Student: The target is a protease inhibitor I42 family protein: MRRFLCCCIAAFGLSPNCWADKVLTQLEHQKTVVLKPKESLTVKLPTNPSTGYLWFLESSDTQADTLQLTQDWKFIPRDKNQRQPIGDTTWRFTAKQAGEVTLRFIYRKPWQGPEIEPLDIREYRLVVSEQG

The starting nanobody is: QLQLVESGGGLVQAGGSMRLSCAASRNIENLFMGWHRQAPGKQRELVAKIILDITDYADSVKGRFTISRDNTKNTVYLQMNSLKVEDTAVYYCAAQSSSSNREYWGQGTQVTVSS

Computed backbone of the complex, before any changes:
């Protein structure tokens, strides 16, 4: 897995000992990610809201026992001074019980009918296991 | 659970103005908020939507209607100016979550524009 993401500021070159989420971006599409129970995961997807497109997480009742959504999405602009900034949409999850979950994110407009193809799709296969 | 309650509808003369309010029972910062309307015999149509600071409008109301929100009051507004008889409809506040398959709808408020 990639970059260590934690509550510390990313510009800090020192390696402070804080817990870190695994981070998934568009680059991990269709990859399998292994988590231990109680580990946290952040999904971070590039977004330009001024186009009217945003990321939607498809929900599944079978995900609740394995992976819990612990922070609903936030949009984090890359330049906070821009009027209509581009940035990243983020979700945070915490692994619970052992199991398997596929997370699927769809880039589409709100109130878009199912007949209209989404502009982009990102999927991640998550395996929660004691042995990590 | 999210409840949406519209208010502010009623009778208004053509050319007049009216402001609709939609009070939400929970925080709405992460929701796509919108106003839809349904005129008699017609399909419900999206009138205006807002997410973050981005707004969008149906062509038929652009320049006359303004959607806004106040996150501290969990409230969305629709300011309707230069009203026309064809704006007569039941107006519904709606919310859509990007993290579930849930849409939330208010009960609607009647707007009647008389000539």
């Amino acid at each position: 897995m990639r970059r260590f993401l934690c509550c510390c500021i990313a510009a800090f070159g020192l390696s402070p000992n804080c817990w870190a989420d695994k981070v998934l971006t568009q680059l991990e599409h269709q990859k399998t990610v292994v988590l231990k129970p109680k580990e946290s995961l952040t999904v971070k997807l590039p977004t330009n809201p001024s186009t009217g497109y945003l990321w939607f997480l498809e929900s599944s009742d079978t995900q609740a026992d394995t992976l819990q959504l612990t922070q609903d999405w936030k949009f984090i602009p890359r330049d906070k001074n821009q009027r209509q900034p581009i940035g990243d949409t983020t979700w945070r999850f915490t692994a619970k019980q052992a199991g398997e979950v596929t997370l699927r994110f769809i880039y589409r407009k709100p109130w878009q009918g199912p007949e209209i193809e989404p502009l982009d799709i990102r999927e991640y296969r998550l395996v929660v296991s004691e042995q990590g | 659970q999210l409840q949406l309650v519209e208010s502010g509808g009623g009778l208004v003369q053509a050319g007049g103005s009216m402001r609709l309010s939609c009070a939400a029972s929970r925080n709405i910062e992460n929701l796509f908020m919108g106003w839809h309307r349904q005129a008699p015999g017609k399909q419900r149509e999206l009138v205006a939507k807002i997410i973050l600071d981005i707004t969008d409008y149906a062509d038929s109301v652009k320049g006359r209607f303004t959607i806004s929100r106040d996150n501290t009051k969990n409230t969305v507004y629709l300011q309707m100016n230069s009203l026309k008889v064809e704006d007569t409809a039941v107006y519904y506040c709606a919310a859509q979550s990007s993290s579930s398959n849930r849409e939330y709808w208010g009960q609607g408020t009647q707007v009647t524009v008389s000539s």

All structures and binding outcomes here are computed predictions, not laboratory measurements.

Does swapping the binder's asparagine 30 to phenylalanine do anything to binding at all?

Tutor: Yes, it is predicted to weaken it, so the start remains the working design. Asn30, in CDR1, lies against the target's Trp73 and hydrogen-bonds with it. Phenylalanine loses those bonds and only grazes Trp73, apparently giving little in return.

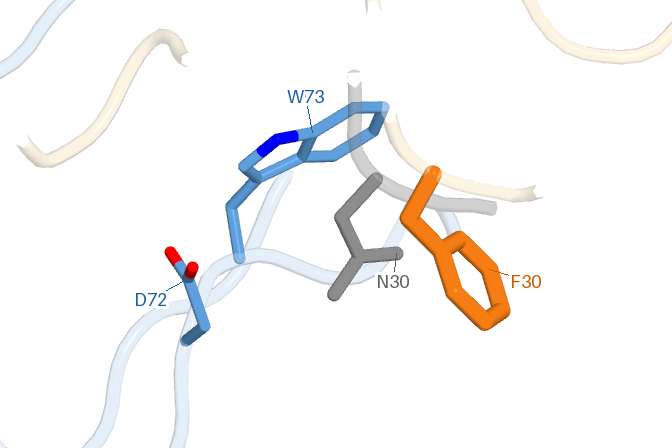
Asparagine 30 to phenylalanine, with the old side chain gray, the new one orange, and target residues Asp72 and Trp73 blue. The close-ups each come from a single predicted structure, whose polar contacts are dashed; the text counts only contacts that most of the models share.

Student: Might the serine 98 to tryptophan mutant bind more poorly?

Tutor: Yes, poorer binding is expected. Ser98, in CDR3, touches the target's Phe56 and hydrogen-bonds to its Trp73 and the backbone of its Leu57. The mutant cannot be placed reliably on the target, so contacts cannot explain the decline.

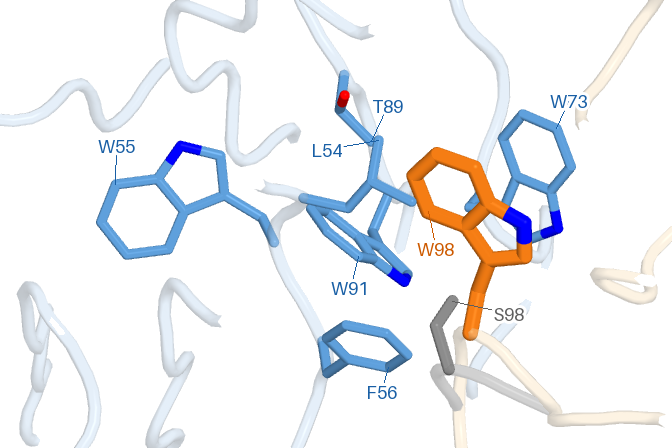
Serine 98 to tryptophan, with target residues including Phe56, Trp73 and Trp91.

Student: Should I expect phenylalanine 32 to valine to boost binding?

Tutor: Yes, a boost is predicted, and this becomes the working design. In CDR1, valine keeps the target's Pro110 and Trp111 but gives up its Leu54, Phe56 and Trp73. Meanwhile the binder's Leu46 reaches Trp111 and its Lys49 reaches Pro110, so removing the ring may let neighbors settle closer.

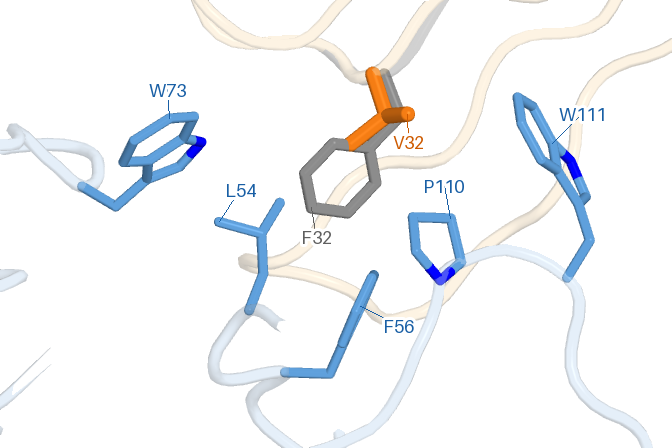
Phenylalanine 32 to valine, with the target's Leu54, Phe56, Trp73, Pro110 and Trp111.

Student: Can you tell me whether serine 99 to phenylalanine damages the interface?

Tutor: Yes, predicted binding suffers badly. Ser99, in CDR3, hydrogen-bonds to the target's Asp72 and Trp91. Phenylalanine has no hydroxyl and instead meets the target's Leu57 and Leu69, greasy contacts that seem a poor substitute.

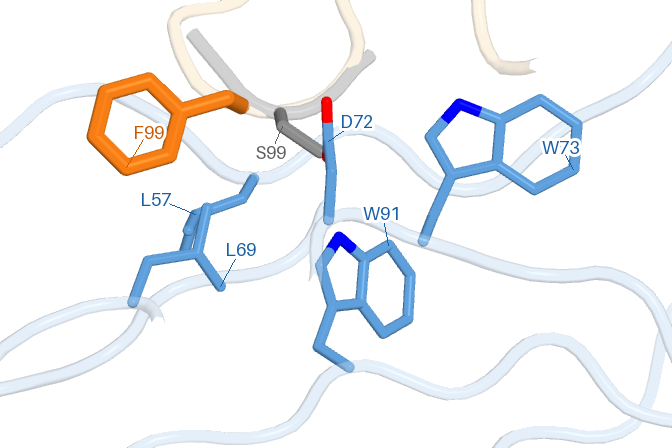
Serine 99 to phenylalanine, with the target's Leu57, Leu69, Asp72 and Trp91.

Student: What's the verdict on methionine 33 to tyrosine?

Tutor: Unfavorable: weaker predicted binding. Either residue at this CDR1 position only brushes the target's Trp111. The cost may be indirect, since the binder's Asn30 loses its bond to the target's Trp73 backbone, and binder Lys49 leaves Trp111.

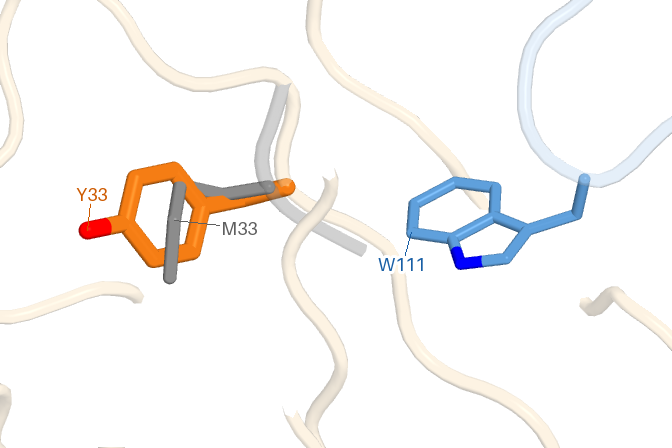
Methionine 33 to tyrosine, with the target's Trp111.

Student: Before I order valine 32 to isoleucine, does it hurt binding?

Tutor: No, it is predicted to be essentially neutral, and valine stays. Isoleucine's extra carbon adds contact with the target's Leu54 and Phe56, while the binder's Asn30 stops resting against target Trp73, perhaps offsetting that.

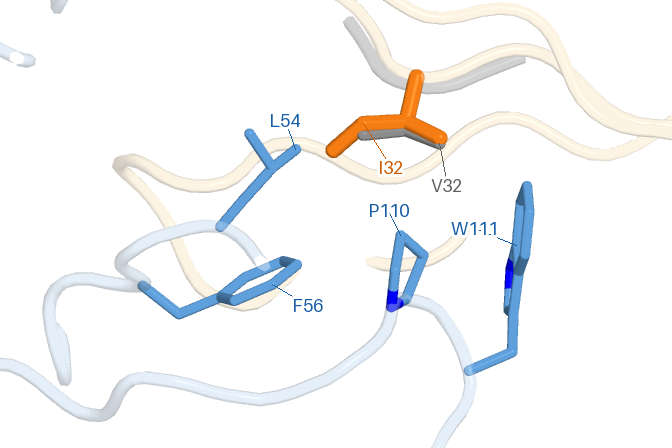
Valine 32 to isoleucine, with the target's Leu54, Phe56, Pro110 and Trp111.

Student: Does valine 32 to phenylalanine, together with arginine 102 to threonine, do anything to binding?

Tutor: Yes, the pair greatly weakens predicted binding. Phe32 reaches the same target residues as isoleucine, and position 102 in CDR3 has no lasting contact either way. Phenylalanine alone already ranks below valine, so it probably contributes, but the contacts don't explain so large a drop.

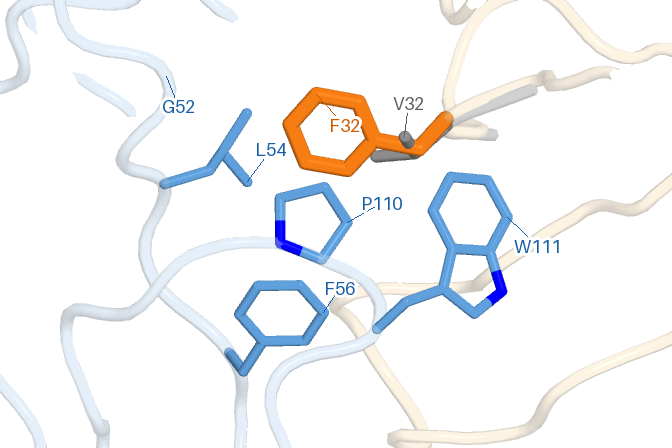
Valine 32 to phenylalanine, with the target's Gly52, Leu54, Phe56, Pro110 and Trp111.

Student: Might the serine 98 to methionine mutant bind more poorly?

Tutor: No, it is expected to bind better, and it becomes the working design. Methionine keeps the backbone bond to the target's Leu57 and lies against its Leu54, Phe56 and Trp73. A flexible nonpolar chain seems to fit this patch where rigid, bulky tryptophan may not. The gain comes although binder positions 98 and 30 both lose hydrogen bonds to Trp73.

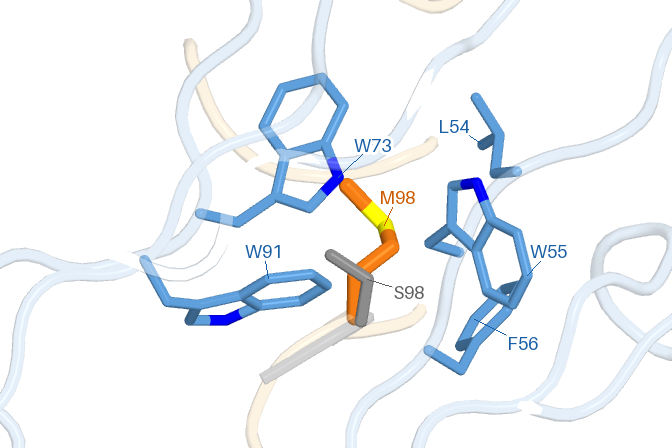
Serine 98 to methionine, with the target's Leu54, Phe56, Trp73 and Trp91.

Student: Should I expect a boost from alanine 94 to phenylalanine?

Tutor: No, a steep decline is predicted. Ala94, in CDR3, sits against the target's Trp111, whereas phenylalanine finds no stable contact. The binder shifts, its His36 and Leu46 lose Trp111, and its Val32 loses target Pro110. Alanine's small size probably leaves the room Trp111 needs.

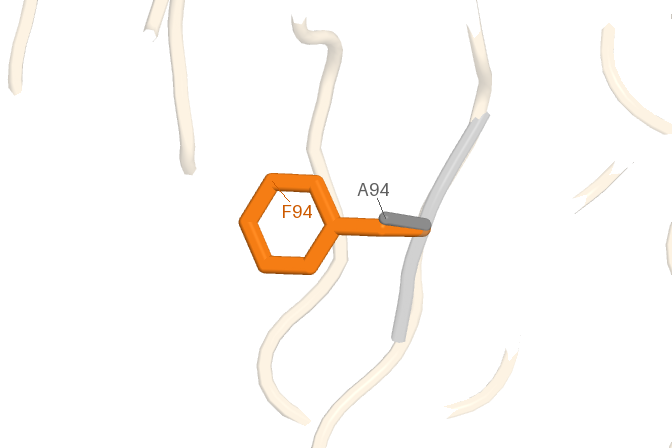
Alanine 94 to phenylalanine, with the old binder overlaid on the new pose and no target residue near enough to draw.

Student: Does glutamate 103 to isoleucine damage the interface?

Tutor: No, predicted binding holds, and glutamate stays. Both side chains lean on the target's Trp111 from CDR3, which suggests that this contact doesn't need the charge.

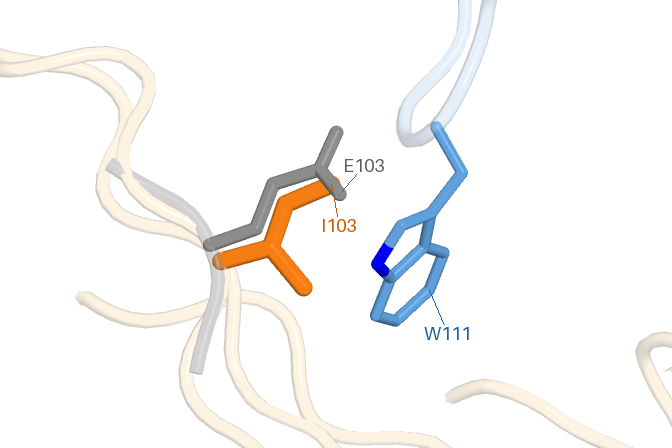
Glutamate 103 to isoleucine, with the target's Trp111.

Student: What's the verdict on methionine 33 to tryptophan plus leucine 52 to valine?

Tutor: Indifferent: no real change is predicted, so neither swap is kept. Position 33 still only skims the target's Trp111. In CDR2, the shorter Val52 holds the target's Trp73 but loses its Phe75. Gains elsewhere, including a bond from binder Asn101 to the target's Leu57 backbone, may compensate.

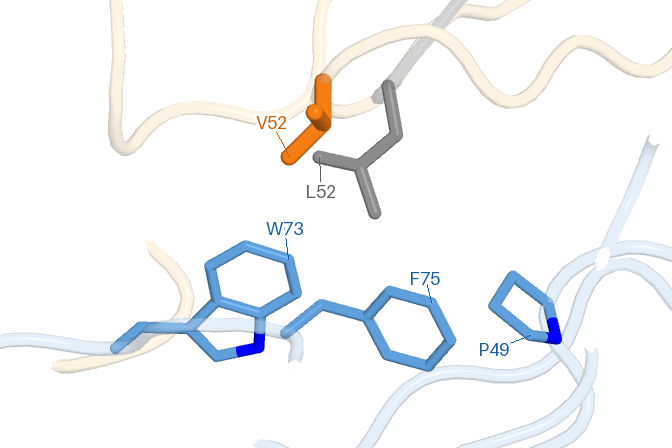
Leucine 52 to valine, with the target's Pro49, Trp73 and Phe75.

Student: Before I order valine 32 to isoleucine with glutamine 96 to serine, does the pair hurt binding?

Tutor: No, it is predicted to help, and both swaps enter the working design. Ile32 adds the target's Leu54 and Phe56. In CDR3, Ser96 still touches target Trp111 but loses glutamine's bond to that residue's backbone and its contact with Phe56. The binder's Asn30 also regains its bonds to target Trp73. Serine may make room for isoleucine, but neither swap earns the credit alone, since the neutral result for isoleucine comes from a design without Met98.

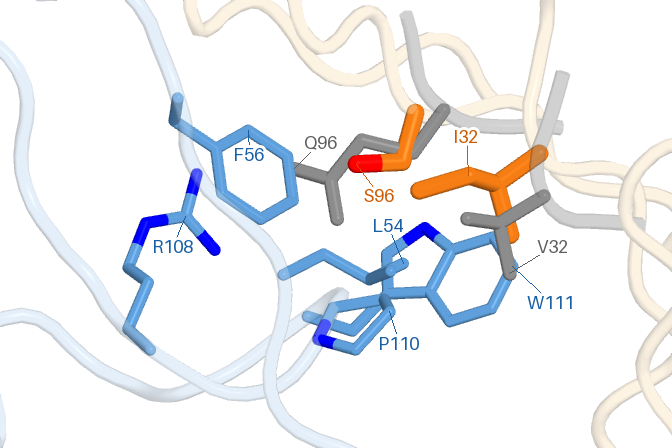
Valine 32 to isoleucine and glutamine 96 to serine, with the target's Leu54, Phe56, Arg108, Pro110 and Trp111.

Student: Does serine 96 to aspartate do anything at all?

Tutor: Not really, it is neutral in the prediction, so serine stays. Aspartate forms a salt bridge with the target's Arg108, touches its Phe56 and bonds to its Trp111 backbone. The cost of stripping water from a charged group may cancel these gains.

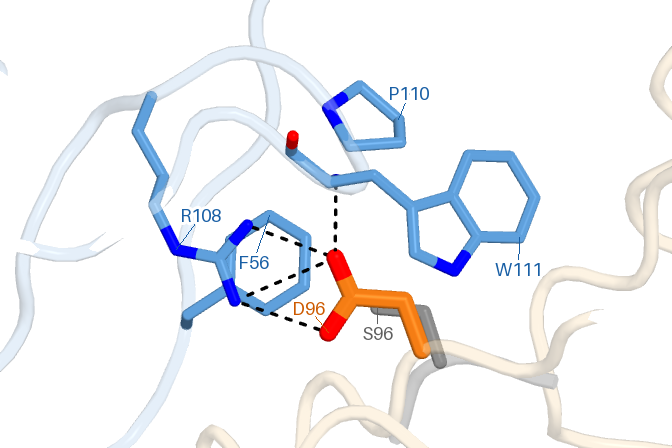
Serine 96 to aspartate, with the target's Phe56, Arg108, Pro110 and Trp111.

Student: Might aspartate 53 to serine plus serine 96 to leucine give poorer binding?

Tutor: No, similar binding is expected, and the working design stands. Position 53, in CDR2, makes no consistent contact either way. Leu96 reaches the target's Phe56 and Pro110 as well as Trp111, with no net benefit to the pair.

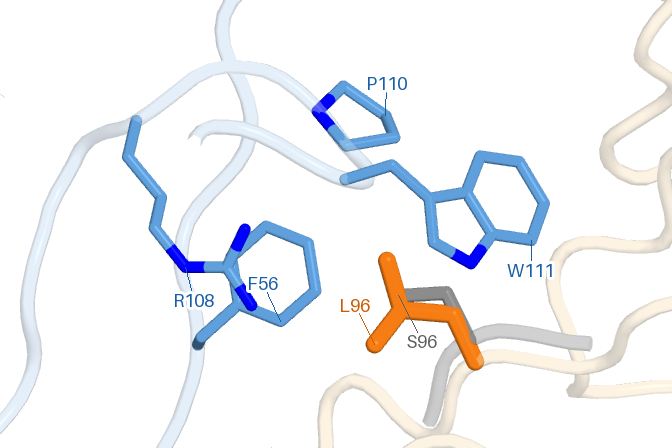
Serine 96 to leucine, with the target's Phe56, Arg108, Pro110 and Trp111.

Student: Should I expect serine 99 to threonine to boost binding?

Tutor: No, no change is predicted, and serine stays. Threonine preserves the bonds to the target's Asp72 and Trp91. Set beside phenylalanine's result, this suggests that the hydroxyl is what counts.

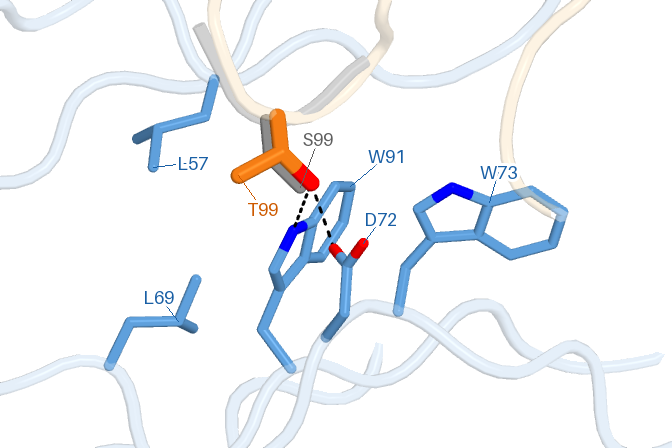
Serine 99 to threonine, with target residues including Asp72 and Trp91.

Student: Can you tell me whether asparagine 30 to glutamate damages the interface?

Tutor: Yes, predicted binding suffers. In the working design, Asn30 hydrogen-bonds to the target's Asp72 and Trp73. Glutamate still touches Trp73 and bonds to it through its own backbone, but loses the side-chain bonds and puts a negative charge beside Asp72, which probably repels it.

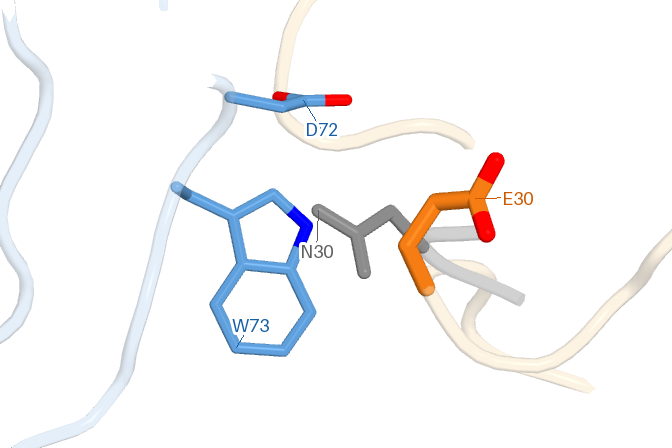
Asparagine 30 to glutamate, with the target's Asp72 and Trp73.

Student: Which design ranks best overall?

Tutor: The one carrying Ile32, Ser96 and Met98. It is predicted to bind far better than the start, with a confidently modelled interface: QLQLVESGGGLVQAGGSMRLSCAASRNIENLIMGWHRQAPGKQRELVAKIILDITDYADSVKGRFTISRDNTKNTVYLQMNSLKVEDTAVYYCAASSMSSNREYWGQGTQVTVSS

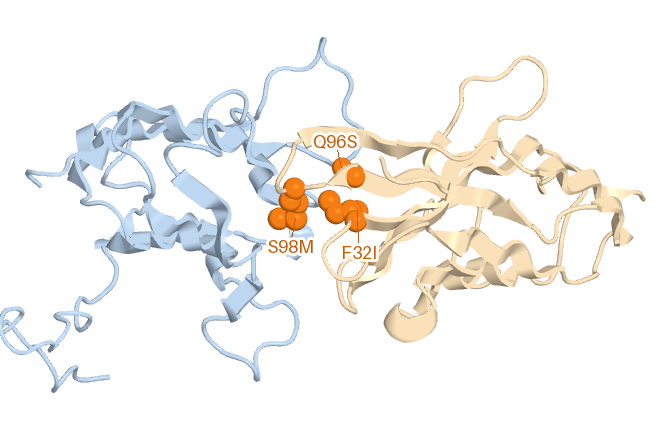
The final complex, with the target pale blue, the binder pale orange, and side chains that differ from the start as orange spheres.

Student: So what does this target want from a binder?

Tutor: The predictions favor moderately sized nonpolar side chains, the binder's Ile32 and Met98, over the target's Leu54 and Phe56. They favor a small Ala94 beside the target's Trp111, which the binder's framework residues His36, Leu46 and Trp105 also touch. Near the target's Asp72, Trp73 and Trp91, they favor uncharged hydrogen-bonding groups: asparagine at binder position 30, and serine or threonine at 99.

Binder positions 96 and 103 appear more tolerant, and extra contacts at 96 bring no clear predicted gain. The swaps to avoid are glutamate at 30, phenylalanine at 30, 32, 94 or 99, tyrosine at 33, and tryptophan at 98. Although this target surface is rich in aromatic rings, the predictions favor meeting it at these positions with smaller or more flexible side chains.